# Mutating a minibinder against ParB

The target was ParB from Bacillota, a DNA-binding protein involved in chromosome partitioning.

Target sequence: MNKKFGLGKGLSALIPEEDNENSDELTDKSATMIPLNNIKANESQPRRYFDNDKINELSESIKNHGIIQPLILKKENDNYTIIAGERRWRAAKQLMLKEVPAIVMDIDDKEILEISLIENIQREDLNAIEEAQAYERLLHEFSLTQEKLSERIGKSRTAISNTIRLLNLDKRVQSYIIEGVLSEGHGRAILALGDKDKQYEVAQKAIDESLSVRDVEKLIKAYLNKIDKIEEKGNEEVLKPYYKDIQEQLQDYFGTKVNINSKKNKGKIEIEYYSEEDLQRILEIINI

Starting binder, 64 residues: RERVTTNIFSDDPEEAVDFMVDAIREHLARGPQGPGVPIFELYYSKNVMAEVAEELLRRARAHQ

Predicted complex (target, then binder):
Amino acid sequence: MNKKFGLGKGLSALIPEEDNENSDELTDKSATMIPLNNIKANESQPRRYFDNDKINELSESIKNHGIIQPLILKKENDNYTIIAGERRWRAAKQLMLKEVPAIVMDIDDKEILEISLIENIQREDLNAIEEAQAYERLLHEFSLTQEKLSERIGKSRTAISNTIRLLNLDKRVQSYIIEGVLSEGHGRAILALGDKDKQYEVAQKAIDESLSVRDVEKLIKAYLNKIDKIEEKGNEEVLKPYYKDIQEQLQDYFGTKVNINSKKNKGKIEIEYYSEEDLQRILEIINI
Amino acid sequence: RERVTTNIFSDDPEEAVDFMVDAIREHLARGPQGPGVPIFELYYSKNVMAEVAEELLRRARAHQ
Repeated sequence: MNKKFGLGKGLSALIPEEDNENSDELTDKSATMIPLNNIKANESQPRRYFDNDKINELSESIKNHGIIQPLILKKENDNYTIIAGERRWRAAKQLMLKEVPAIVMDIDDKEILEISLIENIQREDLNAIEEAQAYERLLHEFSLTQEKLSERIGKSRTAISNTIRLLNLDKRVQSYIIEGVLSEGHGRAILALGDKDKQYEVAQKAIDESLSVRDVEKLIKAYLNKIDKIEEKGNEEVLKPYYKDIQEQLQDYFGTKVNINSKKNKGKIEIEYYSEEDLQRILEIINI
Repeated sequence: RERVTTNIFSDDPEEAVDFMVDAIREHLARGPQGPGVPIFELYYSKNVMAEVAEELLRRARAHQ
């Protein structure tokens, strides 16, 4: 088995053997057998949905081979809180095991939360809302910048910000994403609607009619254009000279065509490029 | 046509332009795209559109 699951041999499995110079509390503690009844899930973890089929597969593996990689626990009073290995714990409970191998670590609650959230974010089965909640907690509770979070997770700042914005959706729409009935892409499209009740209405239509993300985008664009057309016919005329002037100046700097469209409820800036060299030039100009 | 598209909902024009920078970097990191006339598109709330446009212009002036 390769190391892509990372957790299960304790913290030494997360650190290459040649990297033993780590001075943290990541000591080479031997696994001990801990009663399942004394182990509790970490209530701060963002995961609210578990794939039962994958837990069943893990249970069969454990039944045949035992738990090879120990859980990572923190002791709290007379109980233990899971730092890593919640899926193995659930599978062991399904098998009615009395105890499991575990490494007990003395890590403060803030570090436990950070480690737990980072591990959960890196799993492929985390839904977009759970991922967004984890990002927000890392930014808010750990005072990480989006740049530092980007470095730790390996995703762009833009991807992280777009994921976090899903938390601004109507709670009912968020539930649809959690349940897997709507995709993250559907959620991002629906964010263009400021009205929470309209968000819900469009989400229901998307589900009822099995609309693709592209269909939802078209529906929302048509709705927003209809509103703009009714309310603000003259407003575009007042702003045209202003944006035309900025547009022309940007074209002079970028050396490519720039088009700025501003409507009451949304705007668009288009910057043409004809080569990767054009993009690199534009990047150098705007990245001060 | 191939596009570098981002949907930005930042109320801070400097952050919005930084997200454009990130989008361009991510596009360039993927390597060459197919033939055609690529279009870079950004979408904003109207409330910040003028400020984002002004921030782009300010950065372009400062570079020169």

The site centred on an exposed edge of the target's β-strand K266–Y273. Beside it, helices presented a hydrophobic surface that included I246, L250, L279, L283 and I286, while R157 and R165 marked a basic patch. The starting binder paired its second strand with the exposed edge and laid its two helices against the target's helices.

All structures and effects described here were predicted, and none came from binding measurements. Residues numbered up to 64 belong to the binder, and higher numbers to the target. Each mutant was compared with the parent sequence, meaning the best design up to that point.

## L42->F

L42->F, in the binder's second strand, was expected to help. Both leucine and phenylalanine made a backbone hydrogen bond with target I269, so the direct contact did not explain the gain. Elsewhere, binder R1 and R3 formed salt bridges with target E272 and E270, although R3 also approached the like-charged K268 and some packing was lost, including V17 against target I286. The larger side chain may have altered how the binder settled. This mutant became the parent sequence.

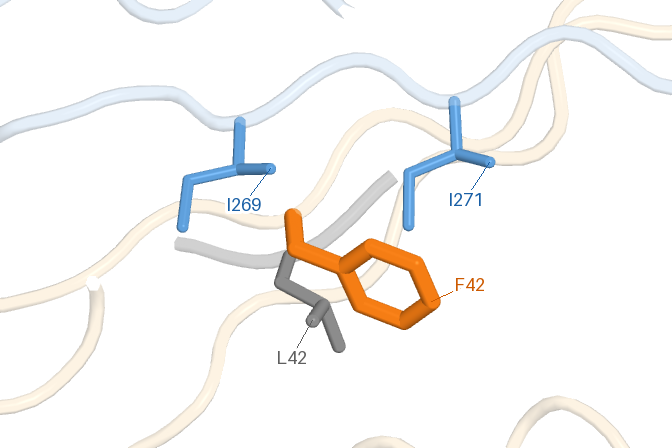
L42->F beside target I269 and I271, with the old side chain in gray, the new one in orange and target residues in blue. Throughout, dashed lines are the polar contacts of just the one model drawn; the text counts only contacts that most of the models share.

## A62->E

A62->E, near the end of the second helix, made no appreciable predicted difference. Neither alanine nor glutamate kept a contact with the target, so the added charge apparently had no partner. The parent sequence was retained.

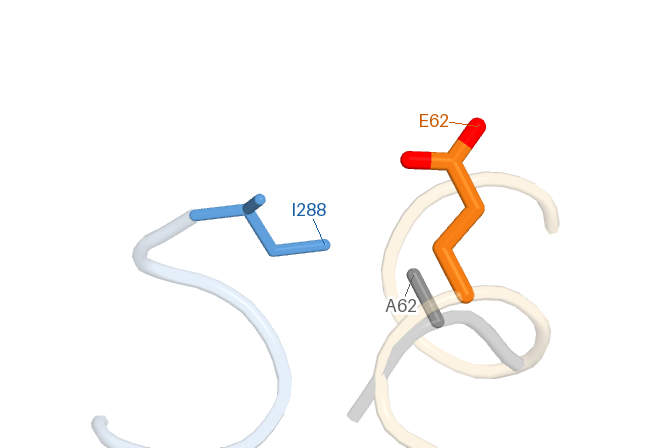
A62->E, shown with target I288.

## F42->N

F42->N brought a predicted loss and was discarded. Phenylalanine had hydrogen-bonded to target I269 through its backbone, whereas asparagine only grazed G267, K268 and I269. Binder F40 also lost its packing against target L279. Asparagine is polar and a poor strand former, and either property could have loosened the pairing.

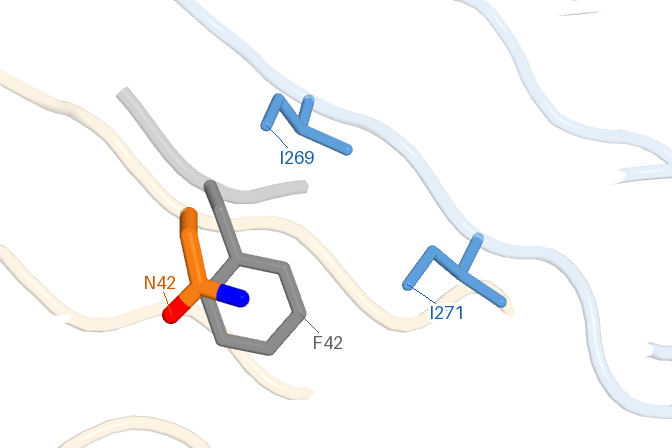
F42->N beside target I269 and I271.

## M20->V

In the first helix, M20->V was expected to hurt. Methionine had packed against target I271 and I286, but valine scarcely reached I286. A new contact between binder M49 and target I260 did not compensate. Valine was probably too short, and its β-branching is also less suited to a helix. Methionine stayed.

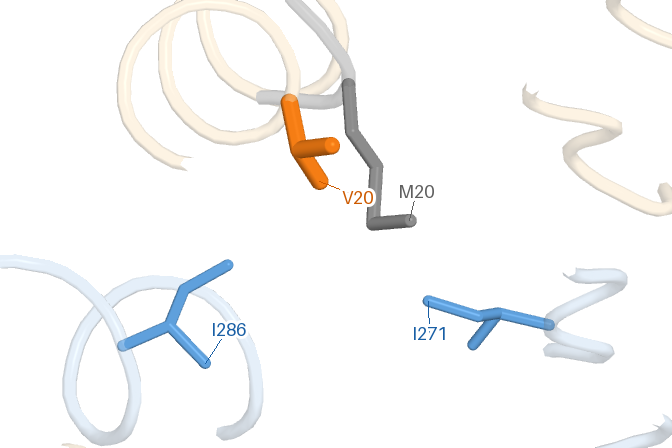
M20->V with target I271 and I286.

## L56->K

A large predicted loss followed L56->K in the second helix. Leucine had rested against target L250 and I286. With lysine, the binder could not be placed reliably, so there were no new contacts to interpret. A likely cause was the cost of burying a charge among hydrophobic side chains. The mutation was rejected.

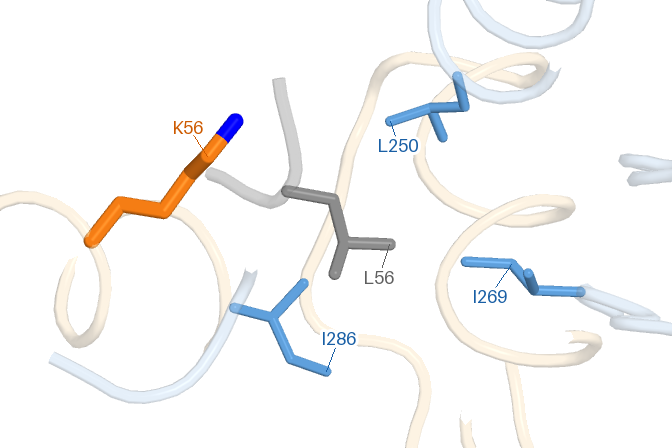
L56->K, with the mutant laid onto the parent's pose, beside target L250, I269 and I286.

## P38->V

P38->V, in the second strand, gave a predicted gain. Proline had packed against target Y273. Valine packed against I271, Y273 and L279, and made a backbone hydrogen bond with I271. Unlike proline, valine has a backbone NH to donate and readily forms strands, which plausibly favored the new pairing.

The pose shifted as well, and the strand register moved by two residues: binder F42 now paired with target G267 instead of I269. Binder E2 gained a hydrogen bond to target Y273, F9 met E217, and E14 formed a salt bridge with R157, while M20 lost contact with I286 and I24 with L279. The benefit may therefore have come from the whole rearrangement. The parent sequence now carried both L42->F and P38->V.

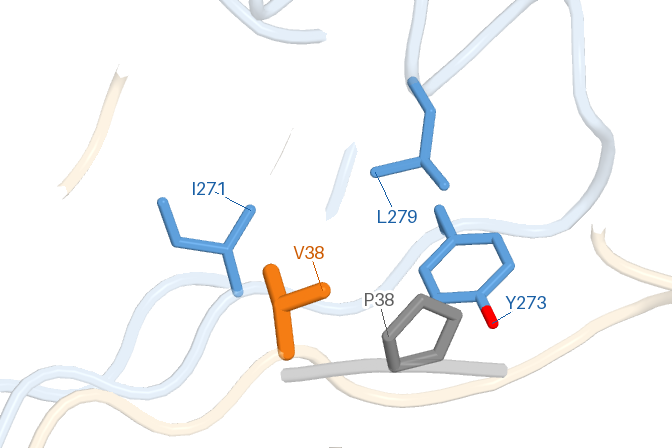
P38->V with target I271, Y273 and L279.

## F42->P

The mutation F42->P was expected to hurt. In the shifted register, phenylalanine had lain along target G267, K268 and I269 and bonded to the backbone of G267. Proline made only glancing contact with K266 and G267, and the salt bridges from binder R3 and E14 disappeared. Its constrained ring and missing NH probably interrupted the strand pairing, and F42 was kept.

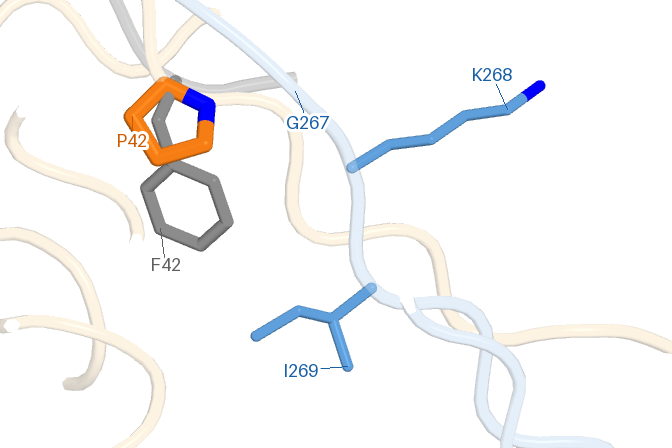
F42->P alongside target G267, K268 and I269.

## I24->L

I24->L, in the first helix, was predicted to be neutral. Leucine preserved the contact with target L283 and added I286, but binder M20 lost its packing on I269 and H27 on L279. The surface seemed to accept either aliphatic shape, with gains and losses roughly cancelling. The mutation was not carried forward.

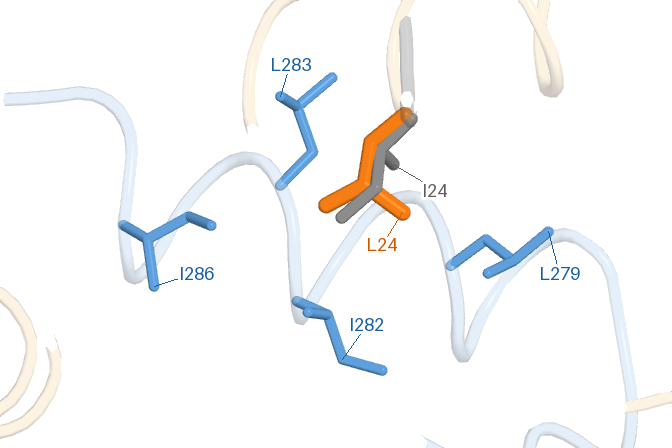
I24->L, with the old binder laid onto the new pose, near target L279, I282, L283 and I286.

## Y43->V

Neither gain nor loss was predicted for Y43->V in the second strand. Tyrosine had packed against target K221, L224 and K266, while valine touched A192 instead. Neighbouring binder residues Y44 and S45 each lost a backbone hydrogen bond. The contacts did not explain why these losses cost so little. Tyrosine remained.

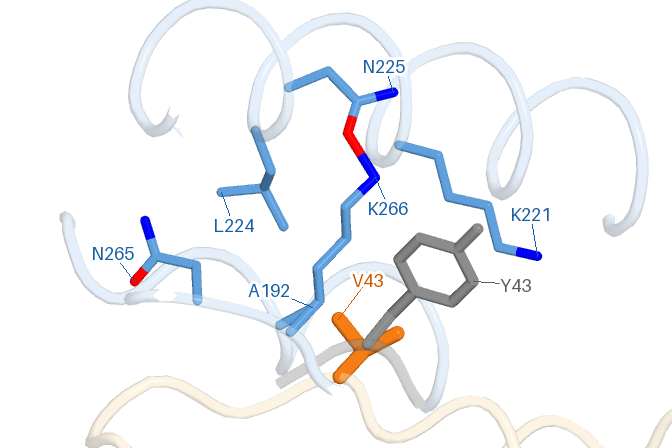
Y43->V among target A192, K221, L224, N225, N265 and K266.

## E54->F

E54->F, in the second helix, left the prediction essentially unchanged. Glutamate's hydrogen bond to target Y242 was lost, and phenylalanine only brushed Y242 and I246. The backbone of binder A50 picked up a hydrogen bond to Y242, perhaps offsetting the loss. The parent sequence stood.

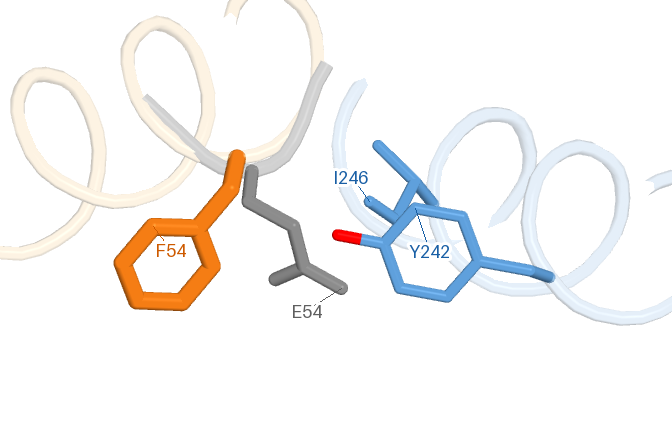
E54->F next to target Y242 and I246.

## R61->N

Further along that helix, R61->N was expected neither to help nor to hurt. Arginine had hydrogen-bonded to target Q249 and packed against Y253. Asparagine kept that packing and bonded to Y253 itself, so one polar contact apparently substituted for another. The mutation was not adopted.

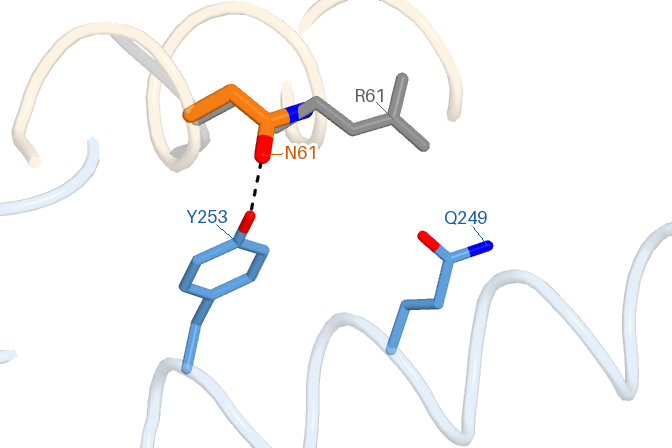
R61->N with target Q249 and Y253.

## Y43->T

The Y43->T mutant came out about level with the parent sequence in the prediction and was set aside. Like valine, threonine exchanged the contacts with target K221, L224 and K266 for one with A192. Binder E14 and E41 lost salt bridges, while D22 gained one with target R157. Both small replacements are β-branched and suit strands, which may have made up for the missing ring.

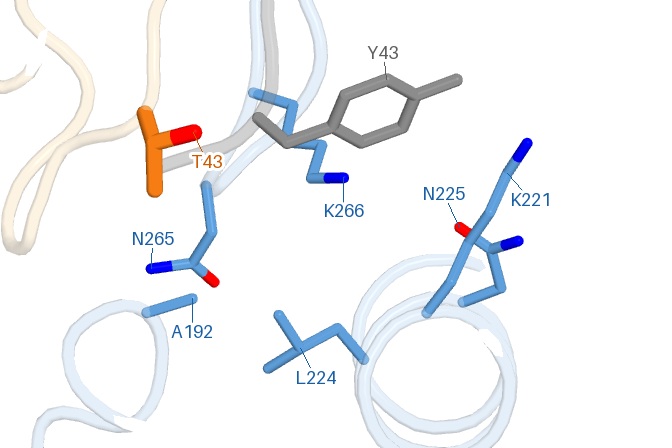
Y43->T among target A192, K221, L224, N225, N265 and K266.

## S45->A

S45->A, in the loop after the second strand, produced a predicted loss. Alanine retained serine's packing and backbone hydrogen bond with target A192, and even added a backbone bond to N265. Farther away, binder P32 lost contact with target Y273. The local contacts did not account for the result, though the serine hydroxyl may have supported the loop's shape. Serine was retained.

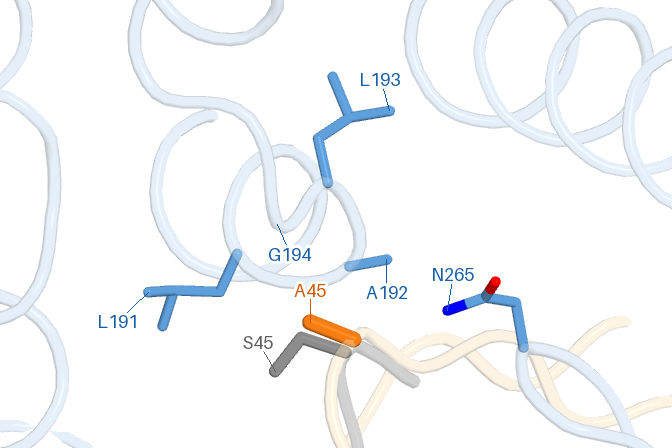
S45->A near target L191, A192, L193, G194 and N265.

## D12->E

No real change was predicted for D12->E, in the loop before the first helix. Both aspartate and glutamate lay against target R165. The charge was conserved, and the extra methylene apparently offered no useful reach. The parent sequence was kept.

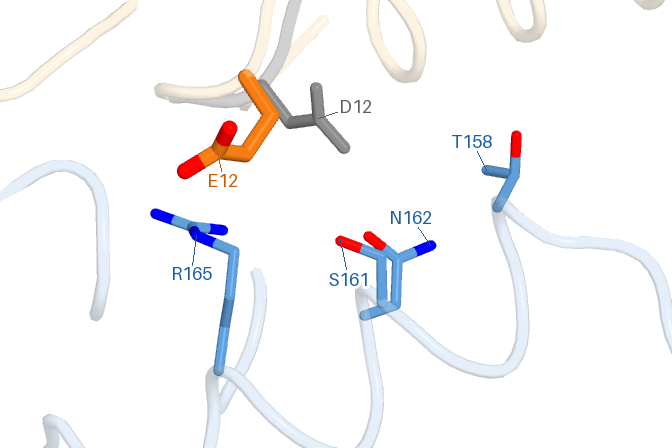
D12->E with target T158, S161, N162 and R165.

## The resulting design and what ParB favored

The best design carried L42->F and P38->V. It showed a large predicted gain over the start, and its interface was modelled with confidence.

Final sequence: RERVTTNIFSDDPEEAVDFMVDAIREHLARGPQGPGVVIFEFYYSKNVMAEVAEELLRRARAHQ

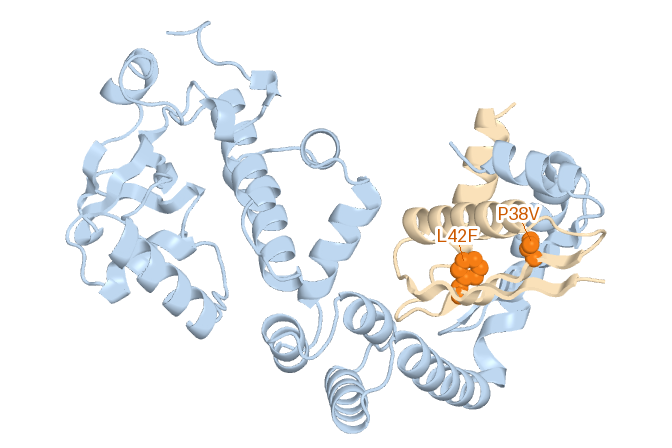
The whole final complex, with the target in pale blue, the binder in pale orange and the side chains from L42->F and P38->V as orange spheres.

The predictions favored a binder strand that paired continuously with the target's edge, with G36, V38, F40 and F42 opposite target Y273, I271, I269 and G267. Valine was preferred to proline at 38, and phenylalanine to leucine, asparagine or proline at 42. Just beyond the strand, serine was preferred to alanine at 45.

On the helices, the predictions favored hydrophobic side chains with enough reach: methionine at 20, isoleucine or leucine at 24 against target L283, and leucine at 56 against L250 and I286. Binder positions 12, 43, 54, 61 and 62 tolerated the replacements tried, without benefit. The changes to avoid were poor strand formers in the paired strand, a short branched side chain at 20 and, above all, a charge such as lysine's at 56.